The target was a YCII-related domain-containing protein from Rhodococcus.

Target sequence: MFMVVSTWGELSRKDELQAAETATIARLQREGFIVQGFQRSDGGGGFTVVVEQSLEAAQARLRELPFVQNGVLRLDLFAVTPRAQPTAG

Starting nanobody, numbered sequentially along the chain: EVQLLESGGGLVQPGGSLRLSCAASGRTSSIKALAWFRQAPGKERELVSEILSSGSTNYADSVKGRFTISRDNSKNTLYLQMNSLKPEDTAVYYCNALTLYRHVLDLYWGQGTLVTVSS

Computed backbone of the complex, before any changes:
Amino acid sequence: MFMVVSTWGELSRKDELQAAETATIARLQREGFIVQGFQRSDGGGGFTVVVEQSLEAAQARLRELPFVQNGVLRLDLFAVTPRAQPTAG
Amino acid sequence: EVQLLESGGGLVQPGGSLRLSCAASGRTSSIKALAWFRQAPGKERELVSEILSSGSTNYADSVKGRFTISRDNSKNTLYLQMNSLKPEDTAVYYCNALTLYRHVLDLYWGQGTLVTVSS
Repeated sequence: MFMVVSTWGELSRKDELQAAETATIARLQREGFIVQGFQRSDGGGGFTVVVEQSLEAAQARLRELPFVQNGVLRLDLFAVTPRAQPTAG
Repeated sequence: EVQLLESGGGLVQPGGSLRLSCAASGRTSSIKALAWFRQAPGKERELVSEILSSGSTNYADSVKGRFTISRDNSKNTLYLQMNSLKPEDTAVYYCNALTLYRHVLDLYWGQGTLVTVSS
């Protein structure tokens, strides 16, 4: 499991690439790679939880995104482990 | 920084073969995956094949069984052996390196090498 931290990069092609980006995100969600996404309320980027067999495989899936291929987003990746949540017993 | 230089493109007849090479230089220790992409006129760039630092490989369905990706770690060189070429394989082929340094993901692209499959 990995946390992807995204920030905006070069925005000149963002509108041009938006439809392709949306379609790719939908596909990666259907494949189970993208599990959960969060947008920053300040507009500065987002956080996305992804699942893959390895860090390298997760990176390869993220490279499929047009925004990544074209520098619209800059990504930082962290391996993460979910914290156990208290349960009503 | 990573720099990529492709070579090996050319004109071949259908059914022919070509071997593409991509020499990587610079901060090559941070490379986590190498790949070949291609772009035909009027089409979007598509992934052809990739090889991860683990050695794992993936191929687009349209090239499985005909193309083989490999790398020579001692020379930091990526290869694509293309057999049984079809006119549909005509495209500019790009080398791509995916790097991770201090958790930052970066991509680097070569300038491309033209492959034309025509009778």

Nothing was tested at the bench, so all structures and effects on binding are a model's predictions.

The first step was p.Ala35Glu in the binder's CDR1, where alanine only grazed the target's Arg63. The variant scored far below the starting design, which remained the reference. It had no reliable pose. Glutamate might seem a natural partner for arginine, but there may have been no room for a longer, charged side chain.

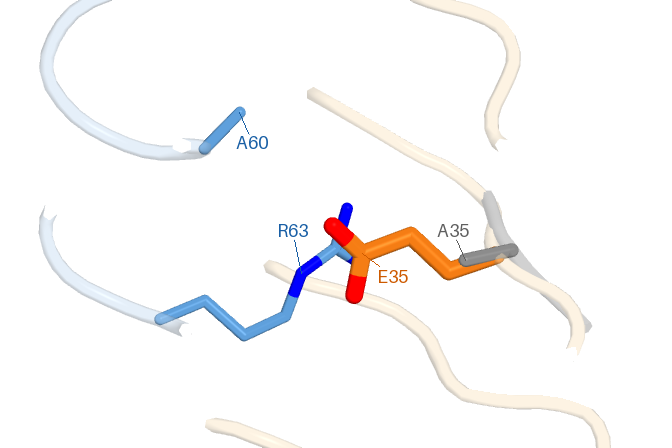
The p.Ala35Glu variant overlaid on the reference pose near Ala60 and Arg63, with the old side chain gray, the new one orange and target residues blue. Only one of the repeated predictions is pictured each time, with dashes for its possible hydrogen bonds; the text counts only contacts that most of the models share.

The next step combined p.Ser53Tyr in CDR2 with p.Val104Thr in CDR3. Ser53 hydrogen-bonded to the target's Glu56, while Val104 brushed its Leu75 and Asp76. The pair was predicted to be beneficial and became the reference. Tyr53 kept only a faint contact with Glu56, but Thr104 gained a hydrogen bond to Asp76. Threonine adds a hydroxyl to valine's shape, a plausible source of the gain, although neither mutation was tested alone.

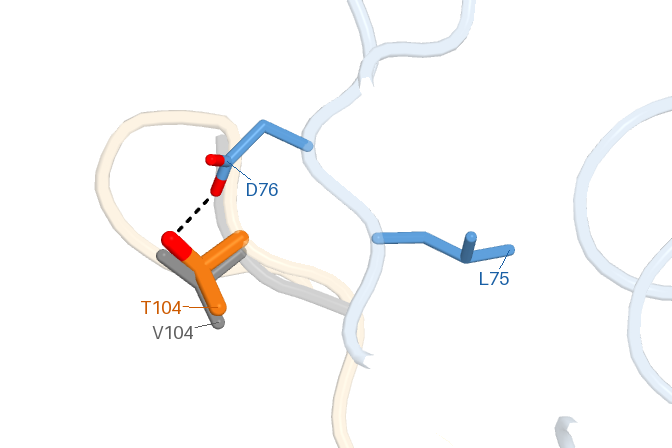
The p.Val104Thr mutation beside target Leu75 and Asp76.

Two CDR3 leucines then changed together, through p.Leu98Tyr and p.Leu105Phe. Leu98 rested against the target's Gln59 and Arg63. Leu105 lay against Gln59, Leu62 and Leu77 and made a backbone hydrogen bond with Leu75. This variant was predicted to bind much more weakly, and the model could not place it with confidence. Either ring may have overfilled a space suited to leucine.

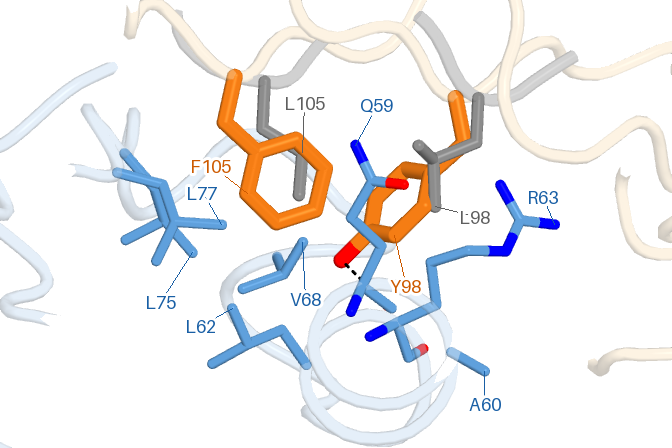
The p.Leu98Tyr and p.Leu105Phe mutations among target Gln59, Leu62, Arg63, Leu75 and Leu77.

Next came p.Ala33Ser in CDR1 with p.Leu107Ala in CDR3. Ala33 lightly touched the target's Arg63, and Leu107 nestled against Arg63, Val68 and Gln69. Together they were predicted to be strongly deleterious, leaving no dependable pose. Shortening the leucine would remove much of its nonpolar contact, but this step alone could not separate the two mutations.

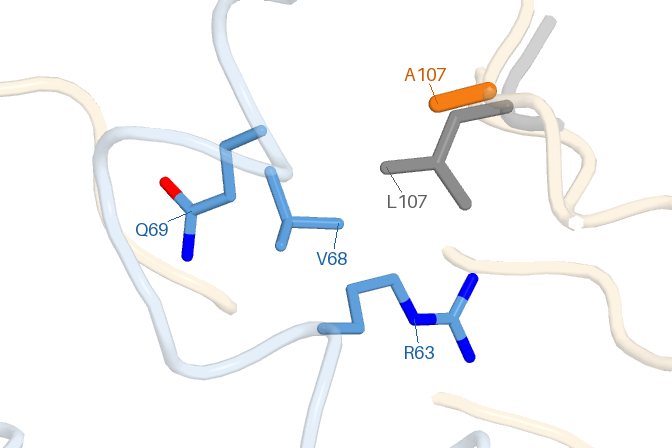
The p.Leu107Ala mutation facing target Arg63, Val68 and Gln69.

In CDR2, p.Leu52Ile was paired with p.Tyr53Phe. Leu52 leaned on the target's Glu56, which Tyr53 scarcely reached. The result scored far below the reference, and its placement was uncertain. Isoleucine branches closer to the backbone and phenylalanine lacks a hydroxyl, but the contacts did not explain so large a loss.

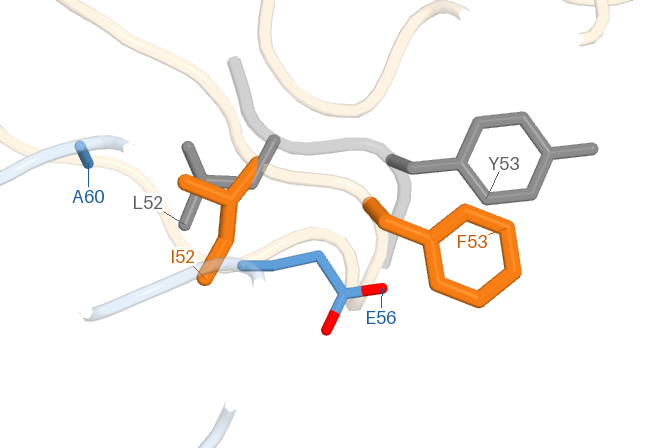
The p.Leu52Ile and p.Tyr53Phe mutations near target Glu56 and Ala60.

The mutation p.His103Asn altered a CDR3 residue lying along a target strand. His103 hydrogen-bonded to the backbone of Leu77, partly through its own backbone, and lay against Phe78. Much weaker binding was predicted, with no convincing pose. Asparagine can also form hydrogen bonds, so histidine's ring and exact geometry probably mattered.

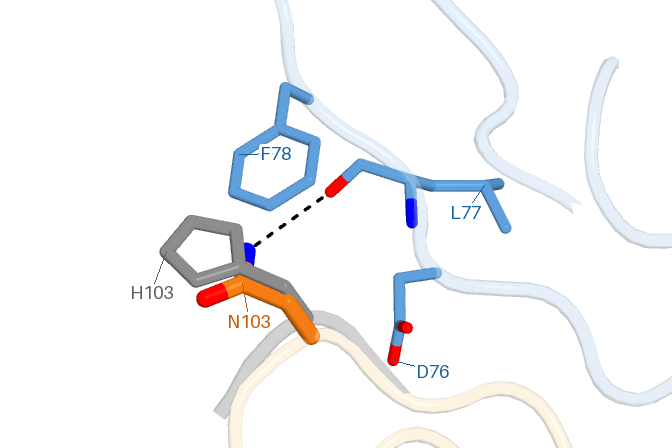
The p.His103Asn mutation alongside target Asp76, Leu77 and Phe78.

With p.Leu107Trp, the binder leucine contacting the target's Arg63, Val68 and Gln69 gave way to the largest side chain. This was predicted to be highly deleterious, and no trustworthy complex emerged. Given the earlier alanine variant, the site seemed to suit a medium-sized hydrophobic residue.

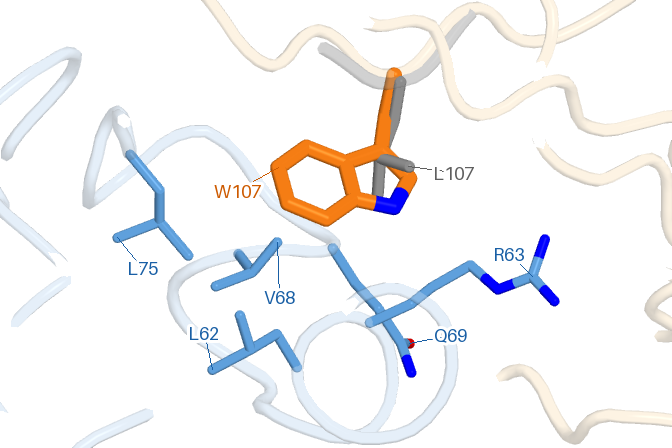
The p.Leu107Trp variant overlaid on the reference pose near target Arg63, Val68 and Gln69.

The following step applied p.Ala33Ser by itself, at the CDR1 position just within reach of the target's Arg63. It scored above the reference and was carried forward. Ser33 formed a hydrogen bond to Arg63, apparently giving the arginine another partner for very little added bulk. That also pointed to p.Leu107Ala as the cause of the earlier pair's loss.

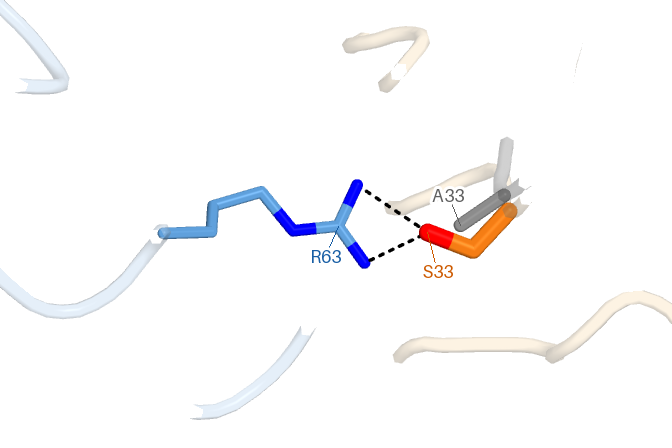
The p.Ala33Ser mutation next to target Arg63.

Neighbouring CDR3 residues were replaced by p.His103Tyr and p.Thr104Trp. His103 engaged the target's Leu77 and Phe78, and Thr104 hydrogen-bonded to Asp76. The double mutant fell far below the reference in score and lacked a reliable pose. Larger rings may have disturbed the backbone pairing with the strand, and threonine's hydroxyl was gone, but the blame could not be divided.

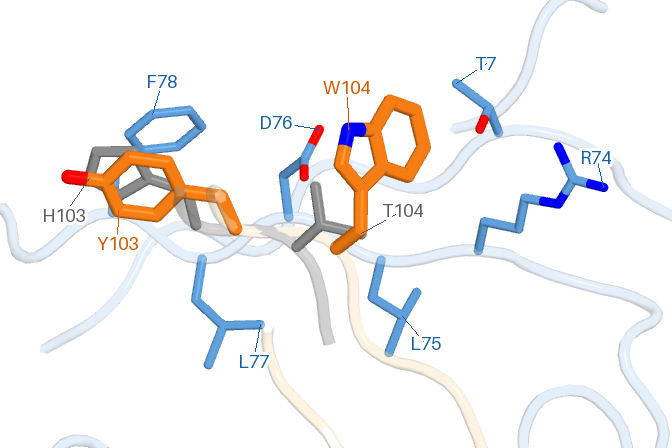
The p.His103Tyr and p.Thr104Trp mutations by target Leu75, Asp76, Leu77 and Phe78.

Back in CDR1, p.Ser33Arg replaced the serine hydrogen-bonded to the target's Arg63. The model predicted far weaker binding and could not settle on a complex. A long, positive side chain would likely crowd and repel Arg63, where small, uncharged alanine and serine had both fitted.

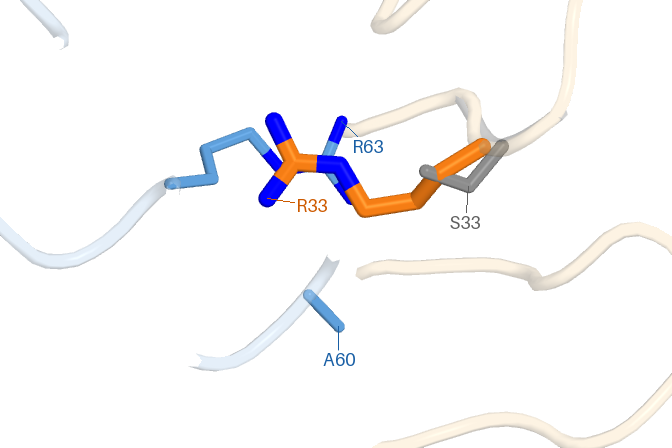
The p.Ser33Arg variant overlaid on the reference pose near target Ala60 and Arg63.

At the binder's Ser54, which hydrogen-bonded to the target's Glu56 through both backbone and side chain, the mutation was p.Ser54Tyr. It was predicted to be severely deleterious, with the pose left in doubt. Tyrosine keeps a hydroxyl but holds it much farther out, probably too far to preserve this close CDR2 contact.

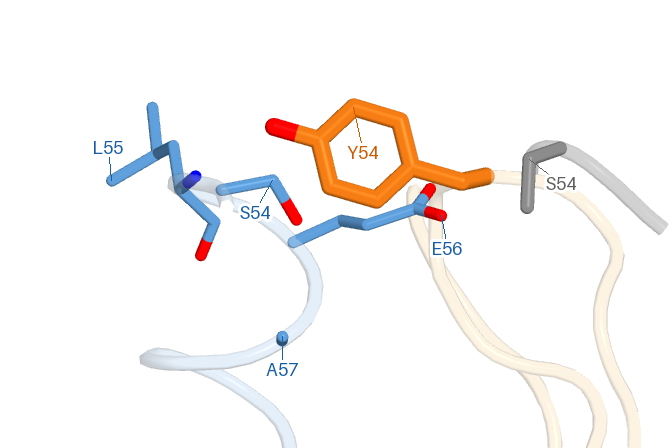
The p.Ser54Tyr variant overlaid on the reference pose near target Leu55, Glu56 and Ala57.

Also in CDR2, p.Glu50Met changed a glutamate that formed salt bridges with the target's Arg61 and Arg63. The variant scored far below the reference and could not be positioned reliably. Methionine is of similar length but uncharged, which suggested that the negative charge was what this basic patch needed.

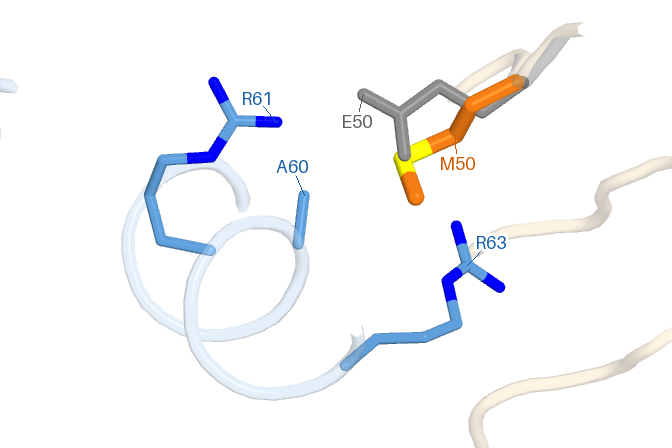
The p.Glu50Met variant overlaid on the reference pose near target Arg61 and Arg63.

The step p.Leu100Phe concerned a CDR3 leucine resting on the target's Leu55 and Gln59. This design was predicted to bind more tightly and became the reference. Phe100 kept both contacts and also reached Leu77, although the binder's Lys32 lost its contact with Gln59. The ring probably covered more nonpolar surface, spanning the target's helix and strand.

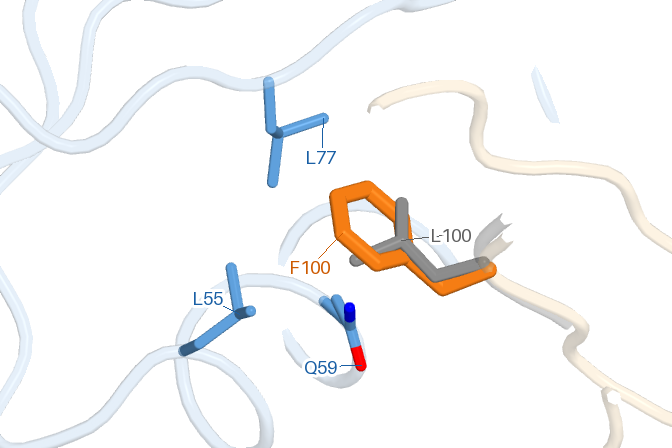
The p.Leu100Phe mutation with target Leu55, Gln59 and Leu77.

In CDR2, p.Tyr53Trp enlarged a residue in only marginal contact with the target's Glu56. It was predicted to be neutral, and the reference kept tyrosine. Trp53 made equally little contact, while the binder's framework Arg45 lost a hydrogen bond to target Asn70. Position 53 seemed to lie at the rim, where a larger ring added little.

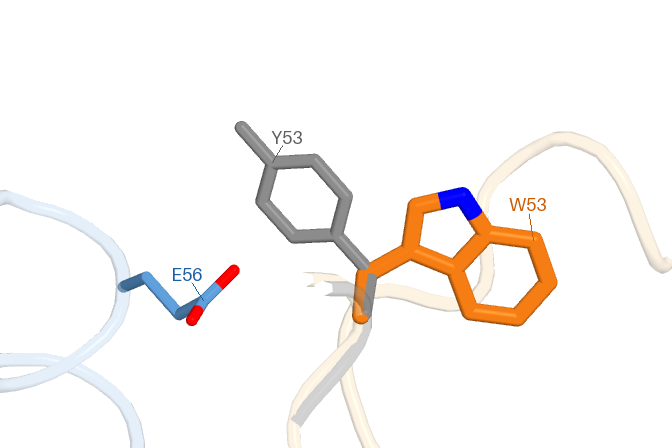
The p.Tyr53Trp mutation near target Glu56.

The CDR1 mutation p.Leu34Ile exchanged one isomer for another at a residue skimming the target's Arg63. It scored below the reference and was dropped. Ile34 touched Arg63 just as lightly, so the contacts offered no explanation. Altered packing within the nanobody was one possibility.

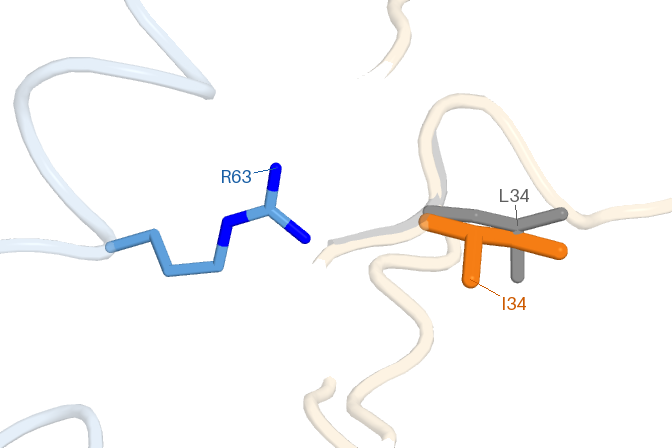
The p.Leu34Ile mutation near target Arg63.

In CDR3, p.Leu98Tyr was combined with p.Thr104Gly. Leu98 sat against the target's Gln59 and Arg63, and Thr104 hydrogen-bonded to Asp76. The pair was predicted to be strongly deleterious and gave no credible pose. Both variants containing Tyr98 had fared badly, but it was never isolated, and glycine would have removed the Asp76 bond and could have loosened the loop.

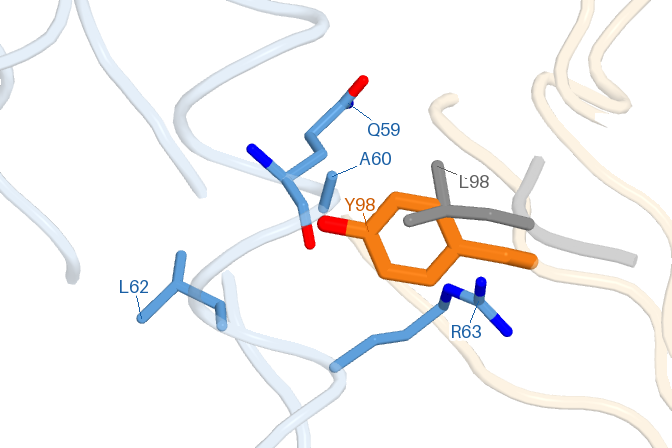
The p.Leu98Tyr mutation among target Gln59, Ala60, Leu62 and Arg63.

The best design carried p.Ala33Ser, p.Ser53Tyr, p.Leu100Phe and p.Val104Thr. It scored far above the starting nanobody, with a confidently predicted interface.

Final sequence: EVQLLESGGGLVQPGGSLRLSCAASGRTSSIKSLAWFRQAPGKERELVSEILYSGSTNYADSVKGRFTISRDNSKNTLYLQMNSLKPEDTAVYYCNALTFYRHTLDLYWGQGTLVTVSS

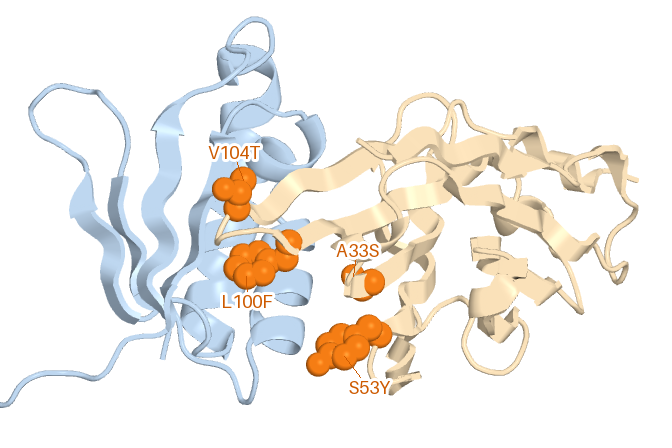
The final complex, with the target pale blue, the binder pale orange and side chains that differ from the start shown as orange spheres.

The predictions favored a binder that surrounded the target's Arg63 with complementary partners: acidic Glu50, small polar Ser33 and Asn96, and packing from Phe37, Leu98 and Leu107. For target Glu56, they favored compact Ser54, with Leu52 alongside. Along the target strand from Leu75 to Phe78, they favored backbone pairing through His103 and Leu105, with Thr104 offering a hydroxyl to Asp76. Phe100 suited the surface formed by target Leu55, Gln59 and Leu77, while binder Arg45 and Trp109 held target Asn70 and Gln69, respectively.

On the binder, the predictions argued against losing the charge at 50, putting long charged residues at 33 or 35, adding bulk at 54, making 107 much larger or smaller, or replacing His103 or Leu34 with look-alikes. Rings at 98, 104 and 105 were suspect, though tested only in pairs. Extra size paid off at position 100, where it reached new nonpolar surface.